Side-chain edits at the interface between a nanobody and a bacterial toxin

The surface that the nanobody (VHH) covered on its target, a bacterial toxin, combined helix, strand and loop, with basic side chains set around exposed tyrosines and a proline. All structures and all verdicts on binding came from prediction rather than measurement. Residues are numbered sequentially along each chain, not by an antibody scheme.

Target sequence: MRNKRIEFNTEKNDWLKKERGISFEEVIRAIESEAGLLDDVQHSLHKHQHVFVINMRGYAYNVPYVEDEEKIFLKTAYPSRKAKKIYKLK

Starting nanobody: DVQLVESGGGLVQPGGSLRLSCAASGRSFSKRDMGWFRQAPGKAREFVVAILEDGQTFDAVSLEGRFTISRDNAKNTVYLQINSLRPEDTAVYYCASSEEDGDDDPFAPEAYAYWGQGTLVTVSS

In silico complex, binder last:
């Protein structure tokens, strides 16, 4: 994972910044930090996708992604109340 | 099994303020995420603000903090405080509620199972 490029759609990133005040740059920093990456699980609905669970600004976020041999591609990011409880964030 | 009724819409002047209310019927209000969306004529429905059952709030950054959500679990009511009203805020405002213990993307309309009929806010020039 740490040896692979992390990529994303730049239009989606612009949208996340504009609408949600988050960015994939911030998400990547959380994924790559020891304290920020909470889990890495299979997506419950899209079984060929995985989900990073991250701590960002004291709240839990789900980050769906897909992966091939060379790269990880981030699809989106959204807050998760369930993950906040599971990982005991306050 | 949830019904939502918005009130408080009306005609306001630019720069004014308005408080919308959303009365929820049904059980388990305190276990639901609540949101406000709006729809201007000819436009898609737009996320405004949400308050999760744990009290955490999320707002559309493009609205520049002018929209504040709060909830009163004792009254089964959600409020939307709108400040510094602009003509582009003219829209029908909808209250929305998740299922009990829902955990979806609170910015997305798909996270919300129940919707009110809407209340019209008109900002006159």
């Amino acid at each position: 994972m740490r040896n692979k490029r992390i990529e994303f759609n730049t239009e989606k990133n612009d949208w996340l910044k504009k609408e949600r005040g988050i960015s994939f740059e911030e998400v990547i920093r959380a994924i790559e930090s020891e304290a920020g990456l909470l889990d890495d699980v299979q997506h419950s609905l899209h079984k060929h996708q995985h989900v990073f669970v991250i701590n960002m600004r004291g709240y839990a976020y789900n980050v769906p992604y897909v992966e091939d041999e060379e790269k990880i591609f981030l699809k989106t990011a959204y807050p998760s109340r369930k993950a906040k409880k599971i990982y005991k964030l306050k | 099994d949830v019904q939502l009724v918005e009130s408080g819409g009306g005609l306001v002047q630019p720069g004014g303020s308005l408080r919308l209310s959303c009365a929820a019927s049904g059980r388990s209000f305190s276990k639901r995420d609540m949101g406000w969306f709006r729809q201007a004529p000819g436009k898609a429905r737009e996320f405004v603000v949400a308050i999760l059952e744990d009290g955490q709030t999320f707002d559309a950054v493009s609205l520049e903090g002018r929209f504040t959500i709060s909830r009163d679990n004792a009254k089964n009511t959600v409020y939307l405080q709108i400040n510094s009203l602009r003509p582009e805020d003219t829209a029908v405002y909808y209250c929305a509620s998740s299922e009990e213990d829902g955990d979806d993307d609170p910015f997305a309309p798909e996270a919300y199972a129940y919707w009110g009929q809407g209340t019209l806010v008109t900002v006159s020039s």

The target's loop residues Y78, P79, S80 and R81 ran through the site, flanked by Y59 and N62 on strands and by K18, E19, R20, K82 and K84 in helices. In the starting model, the binder's CDR1 and CDR2 met target R81, CDR2 also covered Y59, and CDR3 lay along the loop and reached R20. The binder's framework residues V61 and S62 made backbone hydrogen bonds to target E19 and K18. Each candidate was built on the running best, initially this design, and compared with it.

For D105W/F107W in CDR3, the predicted outcome was a large loss of affinity. Binder D105 had formed a salt bridge with target R20 and rested against Y78, while binder F107 lay against target R20 and P79. The candidate could not be placed reliably on the target. Lost charge pairing or the bulk of two tryptophans may have been responsible.

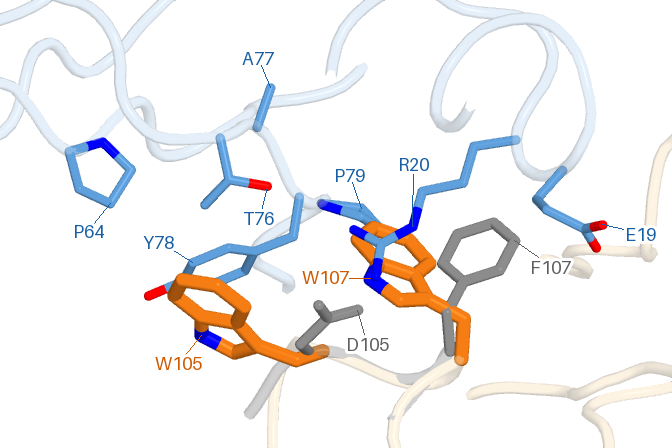
D105W/F107W laid onto the earlier pose near target R20, Y78 and P79, with old side chains gray, new ones orange and target residues blue. Dashes in these pictures mark polar contacts in a single prediction; only those that persist from model to model count as bonds in the text.

Introducing F58V in CDR2 gave a steep decline in predicted binding. The phenylalanine had covered target Y59 and P79, and no dependable binding mode emerged with valine. A short, branched side chain probably could not replace a flat ring against these two cyclic residues.

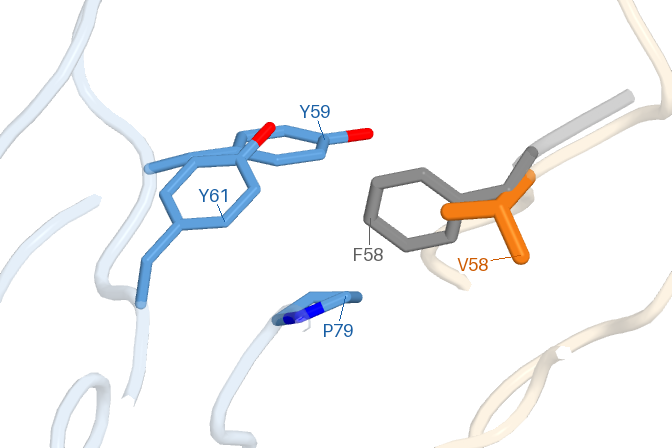
F58V with target Y59, Y61 and P79.

Carrying L52I/F58I, the modelled complex appeared far less stable than the running best. Binder L52 had leaned on target R81, and binder F58 on target Y59 and P79; the new arrangement was uncertain. Both CDR2 positions remained hydrophobic, which suggested that shape mattered at one or both.

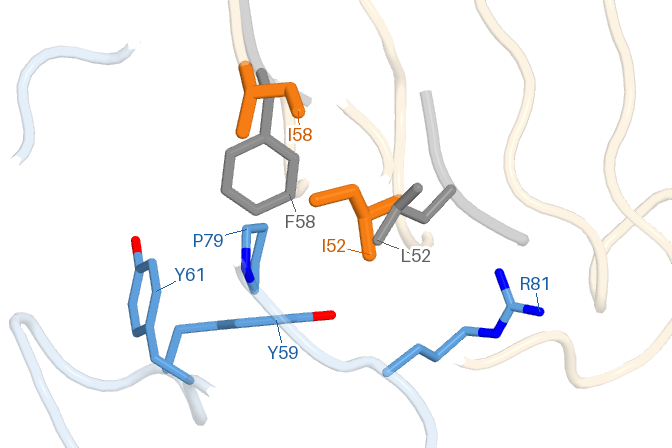
L52I/F58I with target Y59, Y61, P79 and R81.

The prediction for D54Y, also in CDR2, was a loss of affinity. The aspartate had hydrogen-bonded to target Y59, packed against R81 and formed a salt bridge with K84. Tyrosine removed the charge and added bulk, but without a trustworthy model of the complex neither effect could be singled out.

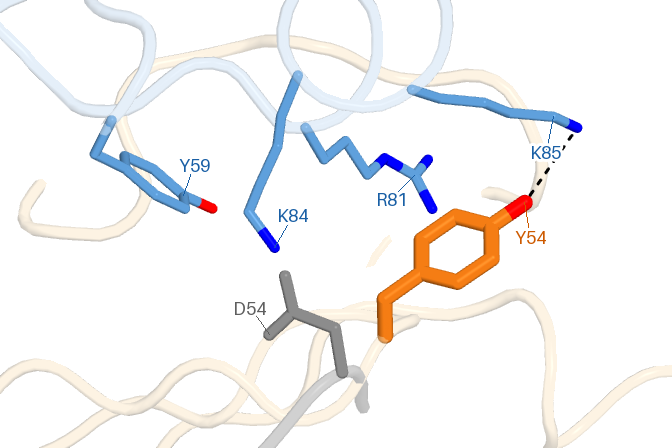
D54Y with target Y59, R81, K84 and K85.

Introducing D54G produced a decline in predicted binding, again with no settled placement. Glycine gave up the same side-chain contacts without adding bulk, so crowding could not explain both results. The aspartate's polar contacts seemed useful in the starting design, although glycine may also have loosened the loop.

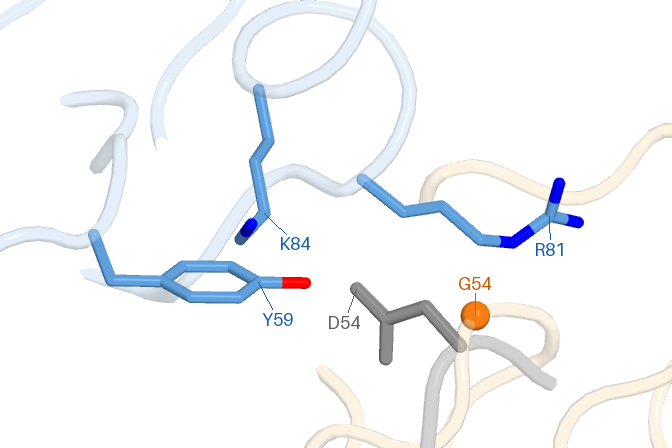
D54G with target Y59, R81 and K84.

With F58Y, the complex was predicted to be much less stable than the running best, and its geometry was unresolved. The edit only added a hydroxyl to the ring that had contacted target Y59 and P79. Together with the valine result, this suggested a close-fitting, nonpolar spot suited to phenylalanine.

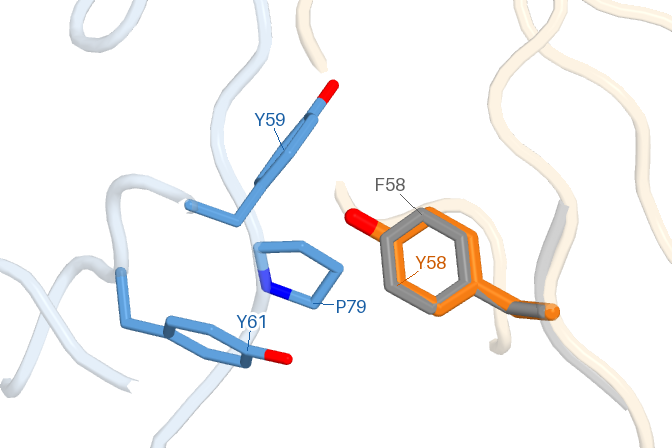
F58Y laid onto the earlier pose, with target Y59, Y61 and P79.

For E53M/F58V/P106V, the computed outcome was a loss of affinity. Binder E53 in CDR2 had formed salt bridges with target R81 and K85, and binder F58 and P106 had both contacted target P79. No reliable complex was obtained, and the former contacts did not explain why the loss was milder than with F58V alone.

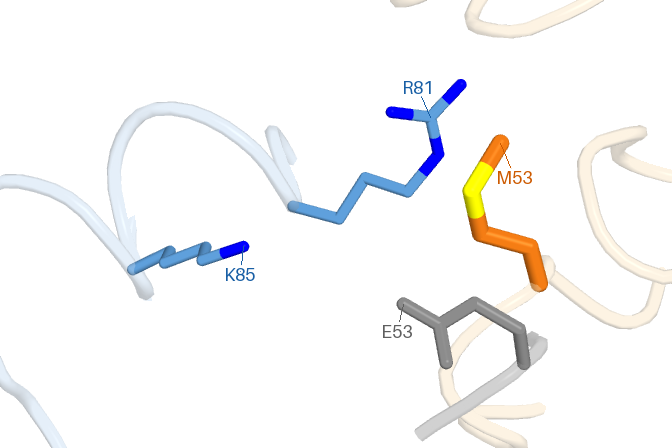
E53M with target R81 and K85.

Introducing D54E/D105L led to a large decline in predicted binding and left the docking uncertain. Glutamate kept the charge that had paired with target K84 but placed it farther out, while leucine could not form the salt bridge to target R20. Either edit might have accounted for the result.

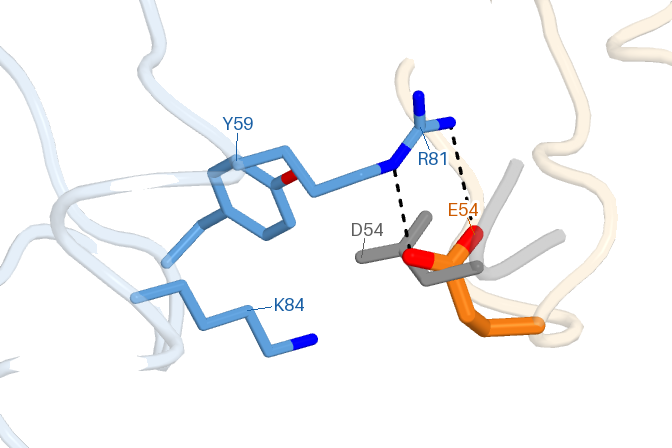
D54E with target Y59, R81 and K84.

Carrying L52F/D104R/F107Y, the modelled complex appeared far more stable, and this candidate became the running best. Where binder L52 had reached only target R81, F52 contacted Y59, P79 and R81. In CDR3, Y107 retained the contacts with target R20 and P79, and R104 only grazed target Y78 and P79, much as the aspartate had grazed P79. Wider packing by F52 was a plausible contributor, but no candidate isolated it.

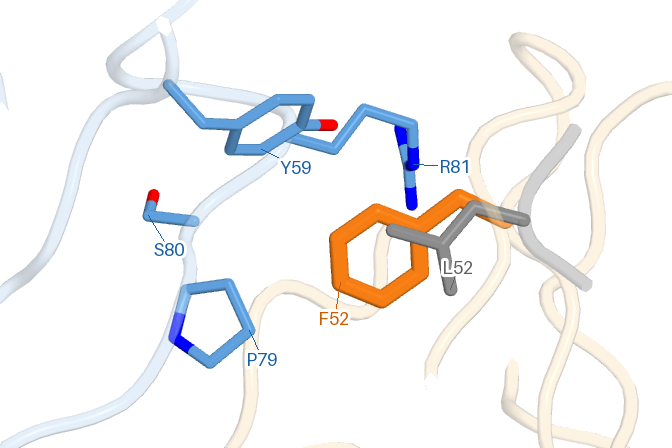
L52F with target Y59, P79, S80 and R81.

The predicted outcome of F52Y/F58L/D105A was a large loss of affinity, with no credible placement. The edits altered both phenylalanines lying against target Y59 and P79 and removed the binder's salt bridge to target R20. The result agreed with the earlier losses involving binder positions 58 and 105, but said little about tyrosine at 52.

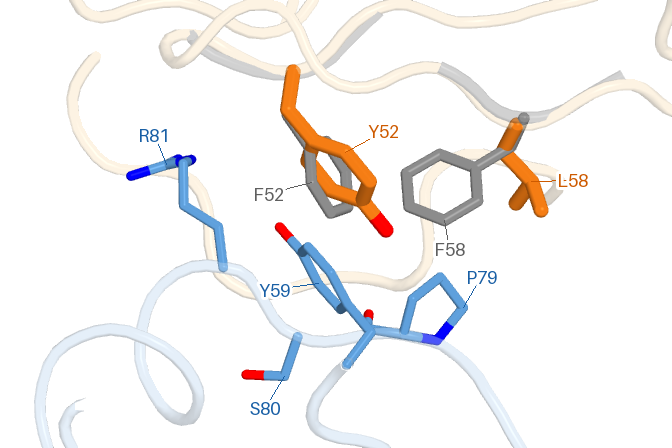
F52Y/F58L laid onto the earlier pose, with target Y59, P79, S80 and R81.

Introducing R104K/D105E/Y107T brought a sharp decline in predicted binding, and the new contacts could not be determined. Both charges were conserved, but glutamate lengthened the partner of target R20, and threonine removed the ring lying against target R20 and P79. Preserving charge was evidently insufficient in this stretch of CDR3.

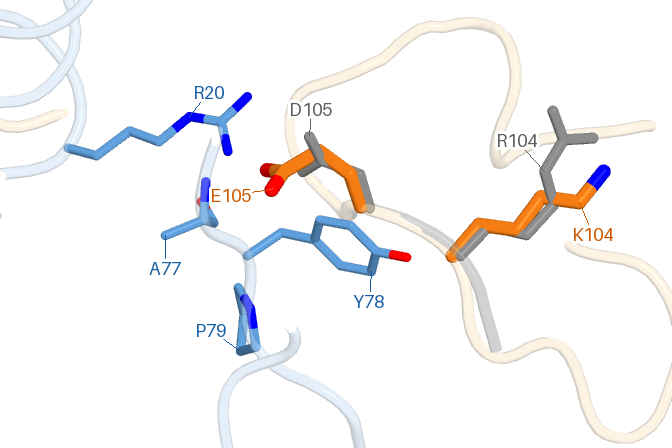
D105E and R104K laid onto the earlier pose, with target R20, Y78 and P79.

With D103G in CDR3, the modelled complex appeared less stable than the running best. The aspartate had hydrogen-bonded to target S80 and the backbone of R81 and K82, whereas glycine only brushed the loop. The hydrogen bonds from binder G102 to target R81 and from binder S62 to target E19 also disappeared, as did packing of binder D54 on target R81. The carboxylate therefore seemed to anchor CDR3 and steady other contacts.

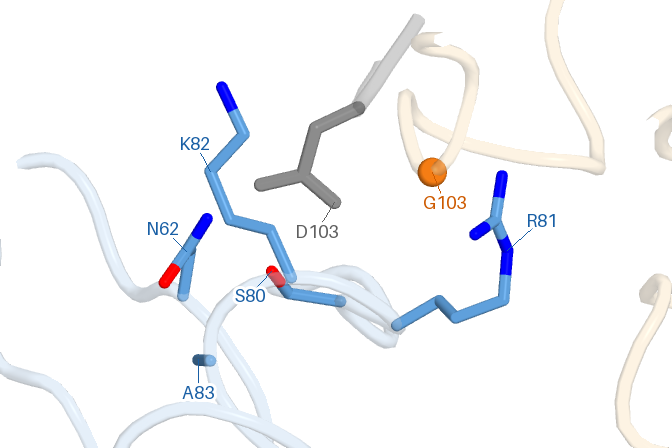
D103G with target N62, S80, R81 and K82.

For D54A/Q56F in CDR2, the prediction was a gain of affinity, and both edits were carried forward. Binder A54 made no persistent contact, giving up the hydrogen bond to target Y59, while F56 extended the glutamine's packing on Y59 to include P79. Binder E100 gained a backbone hydrogen bond to target R81, and binder D103 a hydrogen bond to target N62. Among the contacts lost were those of binder F58 with target Y59 and the salt bridge from binder E53 to target R81. The new ring may have offset the missing aspartate, whose salt bridge to target K84 was already absent, but neither edit was tested alone.

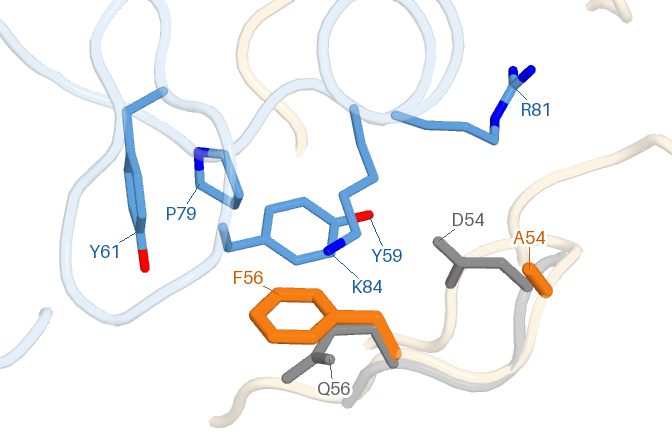
Q56F/D54A with target Y59, Y61, P79, R81 and K84.

Introducing R104P caused a large decline in predicted binding and left no well-defined complex. The arginine had made only glancing contact with target Y78, so direct contacts did not explain the size of the effect. Proline may have distorted the backbone between binder D103 and D105, both of which engaged the target.

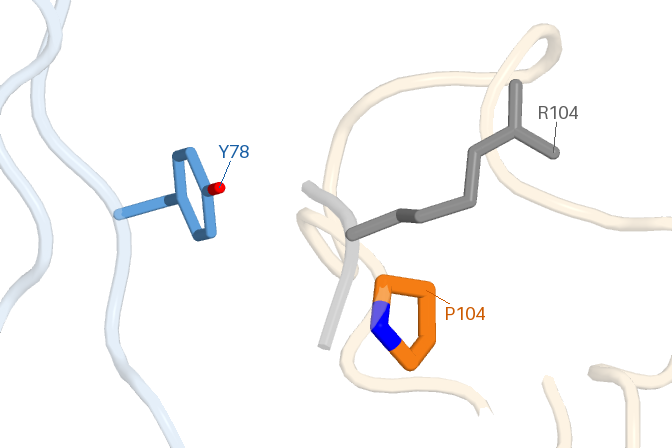
R104P with target Y78.

Carrying F52N/E53Y/R104D, the complex was predicted to be far less stable than the running best, and could not be modelled with confidence. Asparagine removed the ring spanning target Y59, P79 and R81, tyrosine removed the charge paired with target K85, and binder position 104 returned to its starting residue. The individual effects could not be separated.

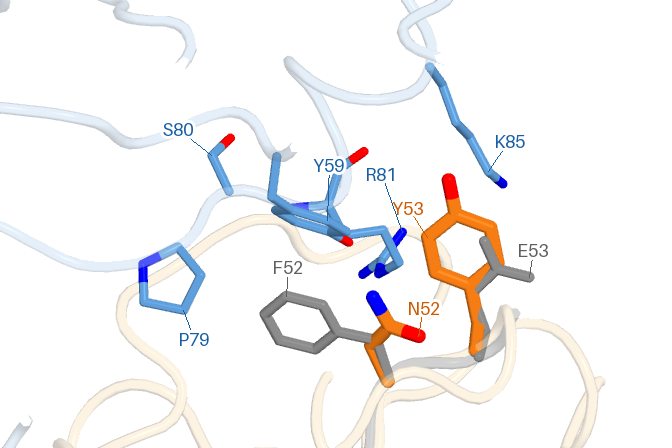
F52N/E53Y laid onto the earlier pose, with target Y59, P79, R81 and K85.

The computed outcome of D33T in CDR1 was a gain of affinity, making it the running best. A salt bridge and packing with target R81 gave way to a hydrogen bond. The backbones of binder K31 and E99 gained hydrogen bonds to that arginine, and binder E53 recovered its salt bridge with it. The neutral threonine may have let the arginine settle among a better set of partners.

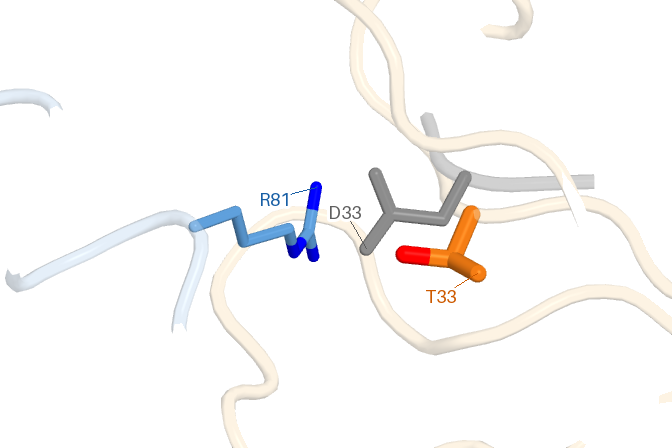
D33T with target R81.

Introducing D101N in CDR3 gave essentially no shift in predicted binding, and the edit was not kept. Both side chains lay at the fringe of target R81. Binder F52 and D103 gained contacts with the target loop, while binder T33 lost its hydrogen bond to target R81 and binder E53 its salt bridge to target K85. The charge at binder position 101 seemed dispensable.

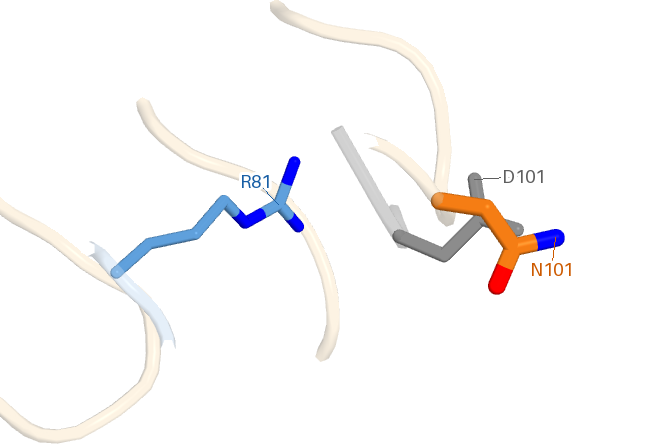
D101N with target R81.

With E99L in CDR3, the modelled complex appeared more stable, and the edit was retained. Leucine kept the glutamate's hydrogen bond to target R81, which came from the binder backbone. Binder F52 gained packing on target S80, A54 on target K84, and D101 a backbone hydrogen bond to target R81, while binder E53 lost its salt bridge to target K85. The benefit was probably indirect, perhaps through the shape of CDR3.

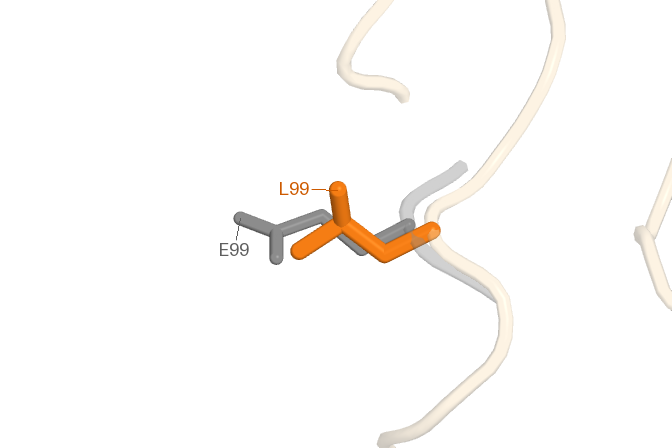
Close-up of E99L, with no target residue near enough to be drawn.

This candidate was the best overall. It carried D33T/L52F/D54A/Q56F/E99L/D104R/F107Y, had a confidently modelled interface and was predicted to bind far better than the starting design.

Final nanobody: DVQLVESGGGLVQPGGSLRLSCAASGRSFSKRTMGWFRQAPGKAREFVVAIFEAGFTFDAVSLEGRFTISRDNAKNTVYLQINSLRPEDTAVYYCASSLEDGDRDPYAPEAYAYWGQGTLVTVSS

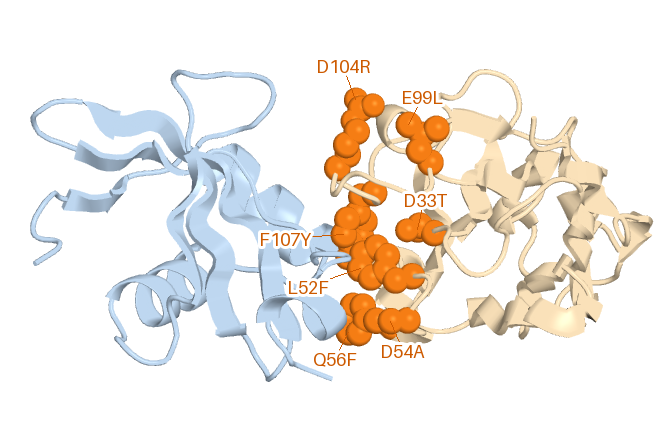
The final complex, with the target pale blue, the binder pale orange and side chains that differ from the start shown as orange spheres.

The predictions favored a binder organized around target P79 and R81. Target P79 was surrounded by the binder's F52, F56, F58, P106 and Y107, with F52 and F56 also covering target Y59. Rings suited this patch, although F52, F56 and Y107 each arrived alongside other edits. Target R81 was held by a salt bridge from binder E53 and by backbone hydrogen bonds from binder residues 31 and 99 to 102. More negative charge was not necessarily better on this basic surface, since threonine at binder position 33 and leucine at 99 each improved predicted binding.

The favored design kept two short acidic side chains in CDR3: D103, bonded to target N62, S80 and the R81 backbone, and D105, paired with target R20. The evidence for D105 was less direct, because it was only ever replaced in combination. Framework residues V61 and S62 held the edge of the site at target E19. The predictions argued against replacing binder F58, even with tyrosine, and against glycine at 103, proline at 104, and tyrosine or glycine at 54, where alanine was accepted in the company of F56.